# Designing a minibinder against peptide deformylase

The target was peptide deformylase from *Desulfitobacterium hafniense*, an enzyme that removes the formyl group from newly made proteins.

Target sequence: MAIYQIVEIGSEVLREKAVPVKEITPNIEKLLDNMLDTLYDANGVGLAAPQVGVSKRVVVIDVGEGPIELINPVIIAKEGEDLDDEGCLSIPGITGQVARAAKVKVEALNRQGELQVIEGEGLLARCLQHEIDHLEGILFVDKAKKTQRR

Starting binder, 94 residues: GFREELYRKVKPYVAEAILKELRKARRRHGIDPDEEPEYAEIFPMEDGNVLIFLVLRYHDIVVLYYIDEKTGKPVVEVEIEPNKDGGSRGSRSR

The predicted pose of the binder on its target:
């Protein structure tokens, strides 16, 4: 068990394009475990590896239905539009209104290296898009129409 | 630099209000009001609000500019905290 320190805005790793995972090694499996522990400790719904200082395309999500682990995720379909507030563990105390696709389809590898397809709606769709943006160095404040202090 | 970028992204009267309050807050915290930040990001919003993140050598600063809905007057909030990483910014993690 390890709880990572969450990297906050101001650190360059959050603005980098994350590197694809070429091989699922024991280190990648440990990264997933520790990211989930960090996510739960912070009471978050999603976390991307850049937020823990690791510039790799790895995401963990739990919107209340159990953990989803995504390696090299890619959005392959988007549908609709939804406008709602977002927060980010890397930008504490700030929320903002962000437009996202209402539904998304994401392809990714699981920790066994098997292809999975995740179809998200509502909070899950929003979380998927938010976390995948981190892999491109994109923060929600880049897309927010308005922000407020929490 | 930060001052030049601020004037490029917001209207002059907004930039002046932000810079004035930012300098005052830095002085209150014993910080050189002219220290150039090592990192700056400026987010002007569609509603006219402005959100700014600055990292100085020893401090993190968050600035929020908005119009108070009740008074109709501009407000600049400046929050200054010591750096969590003890100084310079990079891809550090602990």
């Amino acid at each position: 068990m390890a709880i990572y320190q969450i990297v906050e805005i101001g650190s360059e790793v959050l603005r980098e394009k994350a590197v694809p995972v070429k091989e699922i090694t024991p280190n990648i499996e440990k990264l997933l475990d520790n990211m989930l522990d960090t996510l739960y400790d912070a009471n978050g719904v999603g976390l991307a590896a850049p937020q823990v200082g690791v510039s790799k395309r790895v995401v963990v999500i739990d919107v209340g239905e159990g953990p989803i682990e995504l390696i090299n995720p890619v959005i392959i379909a988007k549908e609709g539009e939804d406008l709602d507030d977002e927060g980010c563990l890397s930008i504490p105390g700030i929320t903002g209104q962000v437009a996202r696709a209402a539904k998304v389809k994401v392809e990714a590898l699981n920790r066994q290296g098997e292809l999975q397809v995740i179809e998200g709606e509502g909070l899950l769709a929003r979380c998927l898009q938010h976390e995948i943006d981190h892999l491109e160095g994109i923060l929600f404040v880049d897309k927010a129409k308005k922000t407020q202090r929490r | 630099g930060f001052r030049e970028e601020l004037y490029r992204k917001v209207k002059p009267y907004v930039a002046e209000a932000i810079l004035k309050e930012l300098r005052k807050a830095r002085r209150r915290h014993g910080i050189d009001p002219d220290e150039e930040p090592e990192y700056a990001e400026i987010f002007p919003m569609e509603d006219g609000n402005v959100l700014i993140f600055l990292v100085l050598r020893y401090h993190d600063i968050v600035v929020l500019y908005y119009i108070d809905e009740k008074t109709g007057k501009p407000v600049v909030e400046v929050e200054i905290e010591p750096n969590k990483d003890g100084g310079s910014r990079g891809s550090r993690s602990r």

The site combined an N-terminal stretch of the target (Glu8 to Arg15), Ile91 and Ile94, and a C-terminal stretch (Val141 to Arg149). The binder faced it mainly with its strands. All structures and binding effects described here were computed, and none was measured. In each round, a script mutated the current lead, meaning the best design up to that point.

## The binder's tail and the target's isoleucines

Round 1 tried S91R in the binder's tail, where the serine had no stable contact with the target. The predicted effect was neutral, and the starting design remained the current lead. The arginine found no partner either, which probably explained the result.

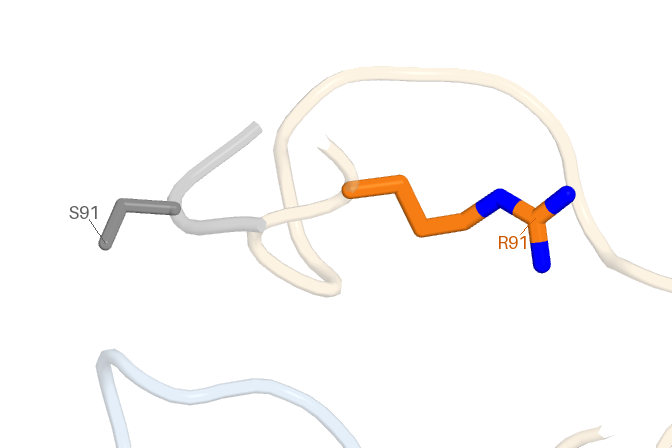
S91R, with the old binder overlaid on the new pose, the old side chain gray and the new one orange; target residues, blue in close-ups, were too distant to draw. In every panel, a dashed line is a polar contact in that particular model; the text follows the consensus of the predictions, so the two can differ.

Round 2 tested F53Q+S91P. Binder Phe53, on the second strand, rested against target Ile9 and Ile91, while binder Ser91 had no partner. The pair was computed to be strongly unfavorable and was dropped. The mutant could not be placed reliably on the target, so its contacts were unknown. Putting a polar amide against two isoleucines was a plausible cause, although this round could not separate it from the proline.

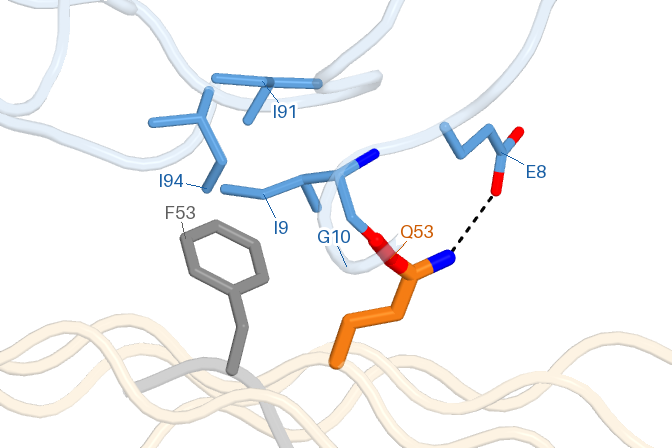
F53Q with target Glu8, Ile9, Gly10, Ile91 and Ile94.

## The charged residues around the site

Round 3 introduced K84R at a binder loop lysine that lay against target Glu8 and formed a salt bridge with it. Predicted binding was essentially unchanged, and the lysine stayed. Arginine reproduced both interactions, suggesting that either positive side chain could serve. Elsewhere, binder Phe43 lost contact with target Asp142 at no evident cost.

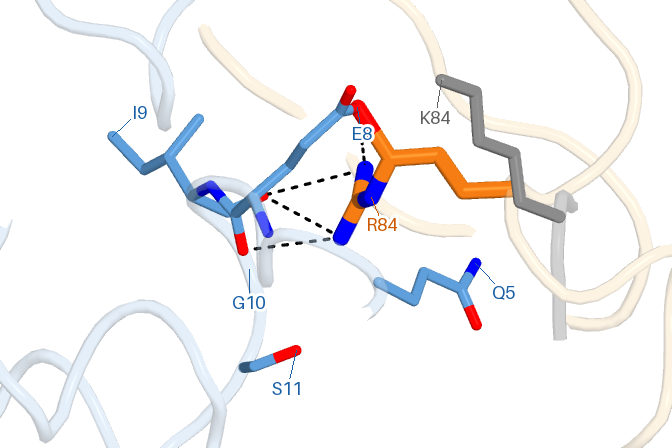
K84R with target Gln5, Glu8, Ile9, Gly10 and Ser11.

Round 4 combined two strand mutations, N49Q+E79I. Binder Asn49 had only grazed target Thr147, and binder Glu79 had formed a salt bridge with target Arg149. The predicted effect was positive, and the double mutant became the current lead.

Gln49 lay against Thr147 and hydrogen-bonded to it, including to its backbone, probably helped by the extra reach of glutamine. Ile79 traded the salt bridge for packing against Arg149, whose long side chain offers nonpolar surface as well as charge. Binder Met45 lost its contact with Thr147. Since neither mutation was tested alone, the gain belonged to the pair.

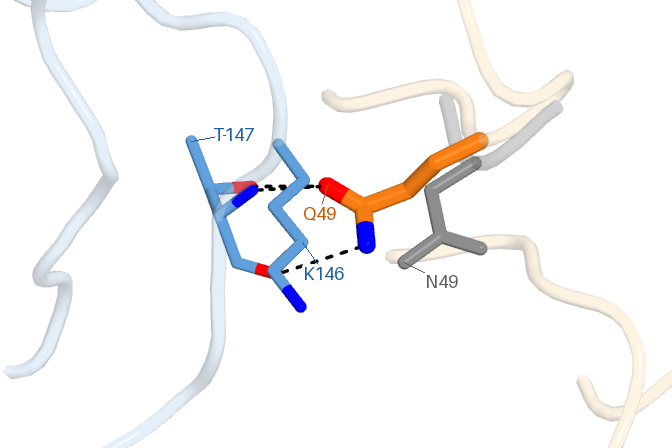
N49Q with target Lys146 and Thr147.

## The binder's second and third strands

In round 5, F53L replaced the binder ring that touched target Ile9 and Ile91. The predicted effect was strongly negative, so phenylalanine was retained. Leucine still reached Ile9 but no longer Ile91. Hydrophobicity alone was apparently not enough: the position seemed to need the size and shape to span both isoleucines.

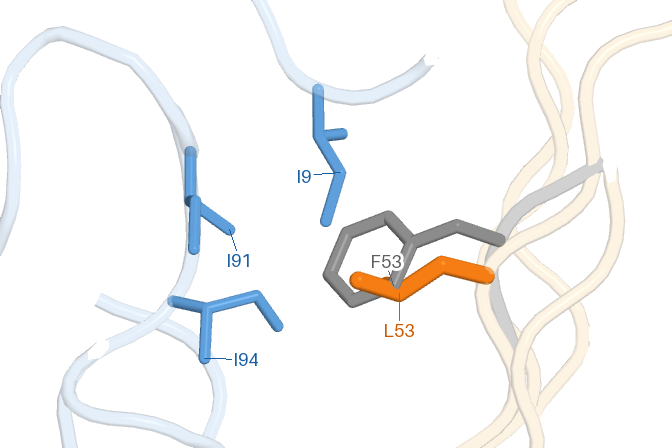
F53L with target Ile9, Ile91 and Ile94.

Round 6 made L64I on the third strand, where the binder's leucine brushed target Thr147 and Arg149. The mutation was computed to be neutral and was not kept. Isoleucine made firmer contact with Arg149, but this small reshaping seemingly added little.

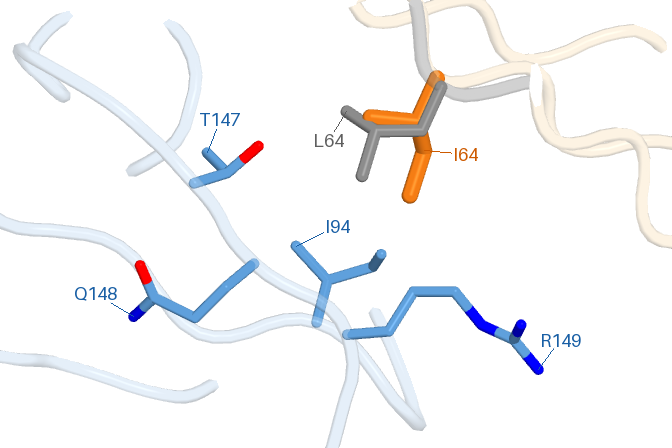
L64I with target Ile94, Thr147, Gln148 and Arg149.

## Around the target's N-terminal stretch

Round 7 tested S88I at a binder tail serine in marginal contact with target Ser11. The prediction hardly moved, and the current lead stood. Isoleucine made no lasting contact, so its nonpolar surface presumably went unused. Binder Gln49 also stopped packing against target Thr147.

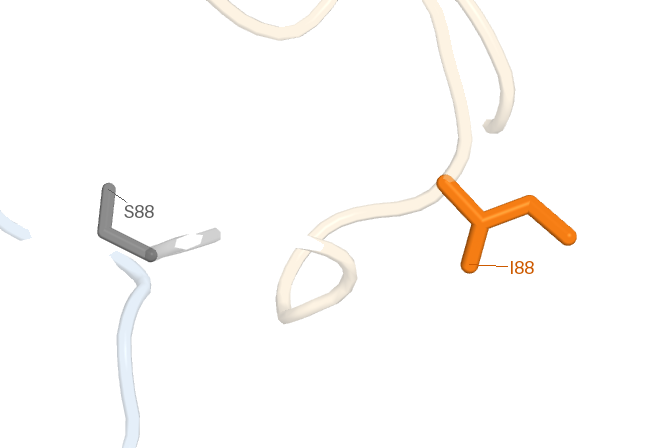
S88I, with the old binder overlaid on the new pose and no target residue near enough to draw.

Round 8 brought F43H to the binder's first strand, where the phenylalanine sat against target Ile9 and Val141. It was computed to be favorable and was carried forward. His43 kept the Val141 contact and gave up Ile9, against which binder Glu41 now packed. A smaller, more polar ring may have better suited a spot bordered by the charged target residues Arg15 and Asp142, though no new hydrogen bond appeared to support that idea.

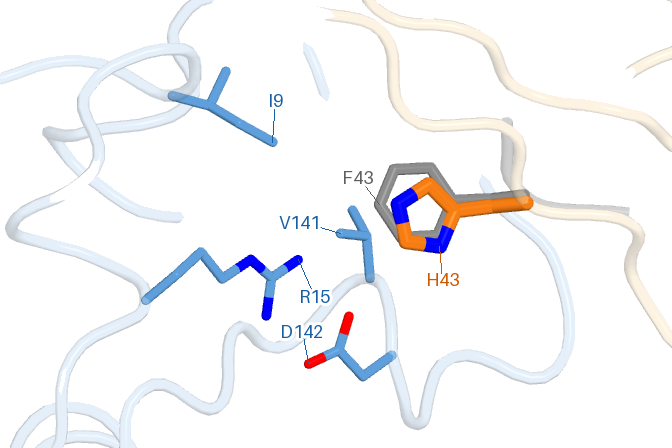
F43H with target Ile9, Arg15, Val141 and Asp142.

## The binder's first helix and loops

In round 9, E5A removed a charge from the binder's first helix, at a position that did not engage the target. The predicted effect was neutral, and the mutation was set aside. Alanine also stayed clear of the target, suggesting that this charge mattered little to the interface.

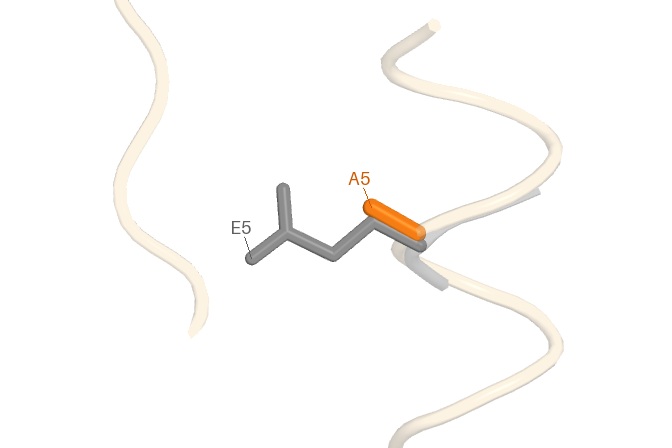
E5A, with no target residue near enough to draw.

Round 10 used I31V to shorten a binder loop residue that had no consistent target contact. This was computed to make no real difference, so Ile31 remained. Valine was likewise unengaged, and the lost carbon had probably played no part in the interface.

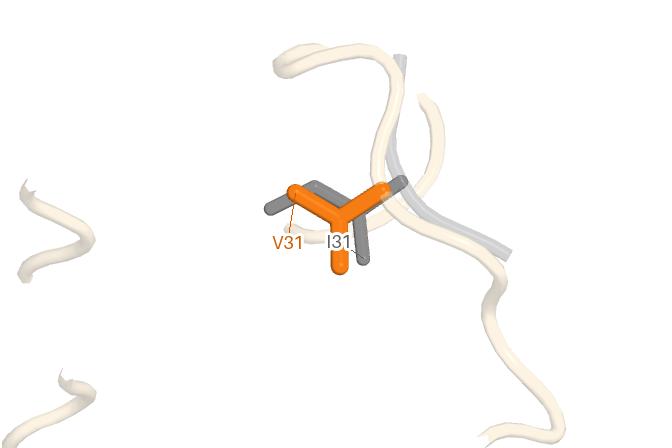
I31V, with no target residue within drawing range.

Round 11 changed neighboring binder loop residues with D85Q+G86Y. Asp85 had lightly touched target Gln5, and Gly86 had no regular partner. Together they were computed to be neutral, and neither was adopted. Neither new side chain settled on the target, so even the large tyrosine ring apparently contributed no useful surface.

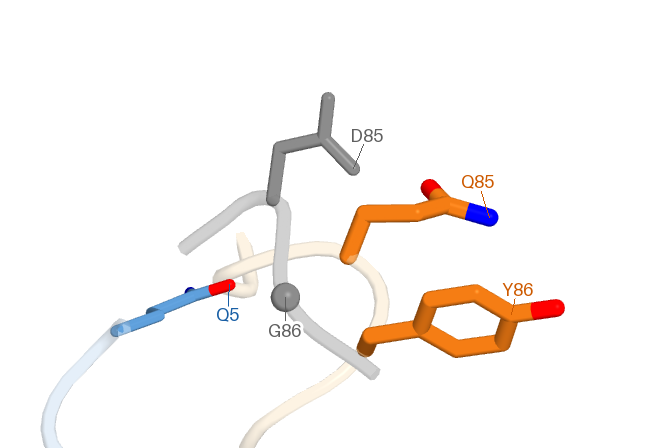
D85Q+G86Y with target Gln5.

## The hydrophobic patch and the first strand

Round 12 tried F53W. In the current lead, binder Phe53 touched target Ile9, Ile91 and Val141. The predicted effect was negative, and the mutation was rejected. Tryptophan reached the same residues, but binder Leu51 lost contact with target Val141, and binder Glu46 lost its salt bridge to target Lys145. Binder Asp60 was no longer close to the like-charged target Glu8, but any relief was insufficient. The bulkier ring may have disturbed the surrounding fit. Taken with the glutamine and leucine variants, this suggested a need for a nonpolar side chain close to phenylalanine in size.

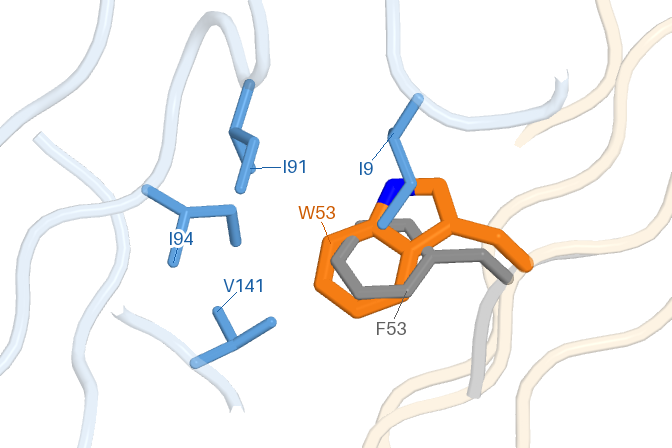
F53W with target Ile9, Ile91, Ile94 and Val141.

In round 13, A40S added a hydroxyl at a binder first-strand position without stable target contact. Predicted binding stayed about level, and alanine was kept. Serine gained no contact. Side chains alternate sides along a strand, so this one, between the target-facing Tyr39 and Glu41, probably pointed away.

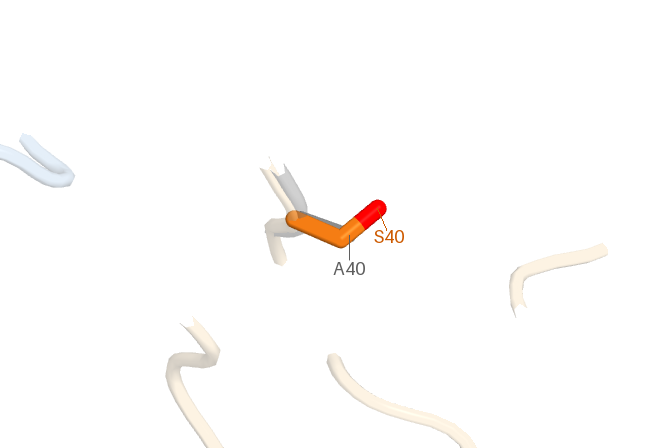
A40S, with no target residue close enough to show.

## Along the target's C-terminal strand

Round 14 placed G48E in the loop between the binder's first two strands, where glycine had no persistent target contact. The predicted effect was positive, making this design the current lead.

Glu48 did not engage the target either, but the binder shifted position. Binder Glu46 gained a backbone-to-backbone hydrogen bond and packing with target Lys145, and binder Asp47 gained a salt bridge with target Lys146. The benefit therefore looked indirect. Replacing a flexible glycine may have favored a better loop shape, or the extra negative charge may have suited this basic stretch.

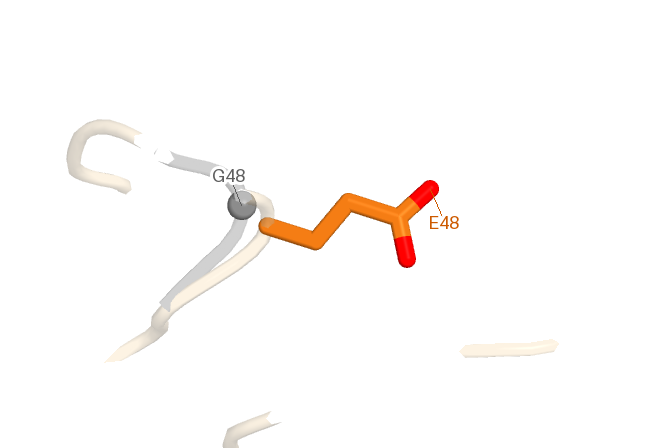
G48E, with no target residue near enough to draw.

Round 15 reversed a charge with E46R. Binder Glu46 had met target Lys145 through packing, a salt bridge and the backbone hydrogen bond. The reversal was computed to be unfavorable and was discarded. Arginine preserved the packing and backbone bond but put a positive charge beside the lysine, and that switch from attraction to repulsion was the likely cause. The pose also shifted, bringing binder Arg89 against target Gly10 and Ser11, which did not compensate.

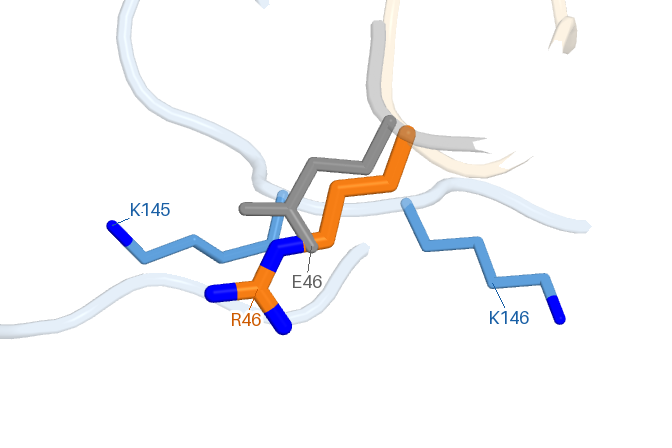
E46R with target Lys145 and Lys146.

## The whole interface

The best design carried F43H+G48E+N49Q+E79I. It was computed to be far more favorable than the start, and its interface was predicted with confidence.

Final sequence: GFREELYRKVKPYVAEAILKELRKARRRHGIDPDEEPEYAEIHPMEDEQVLIFLVLRYHDIVVLYYIDEKTGKPVVEVIIEPNKDGGSRGSRSR

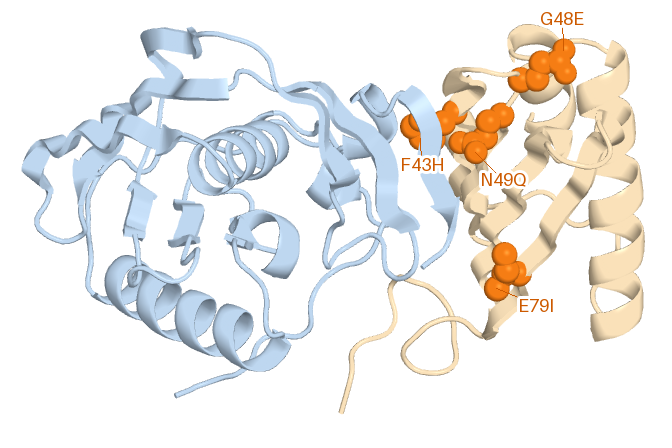
The final complex, with the target pale blue, the binder pale orange and the side chains that differ from the start as orange spheres.

## What the target wanted from a binder

The predictions favored a closely fitted hydrophobic center, with binder Phe53 spanning target Ile9, Ile91 and Val141, and histidine preferred to phenylalanine at binder position 43. Binder Met45 and Leu51 added packing around target Val141 and Thr147, though neither was varied.

Along the target's basic strand, the predictions favored acidic binder residues: Glu46 facing target Lys145, the untested Asp47 facing target Lys146, and Glu48 beside them. Binder Gln49 and Ile79 were favored as a pair, offering hydrogen bonds to target Thr147 and nonpolar contact with target Arg149. Further salt bridges joined binder Glu41, Glu77 and Lys84 to target Arg15, Arg149 and Glu8, respectively, with arginine serving about as well at position 84.

The predictions argued against a smaller, larger or probably polar side chain at binder position 53, and against a positive charge at position 46. Mutations in the tail and other unengaged positions mostly offered nothing, except at position 48, in a loop flanked by residues that contacted the target.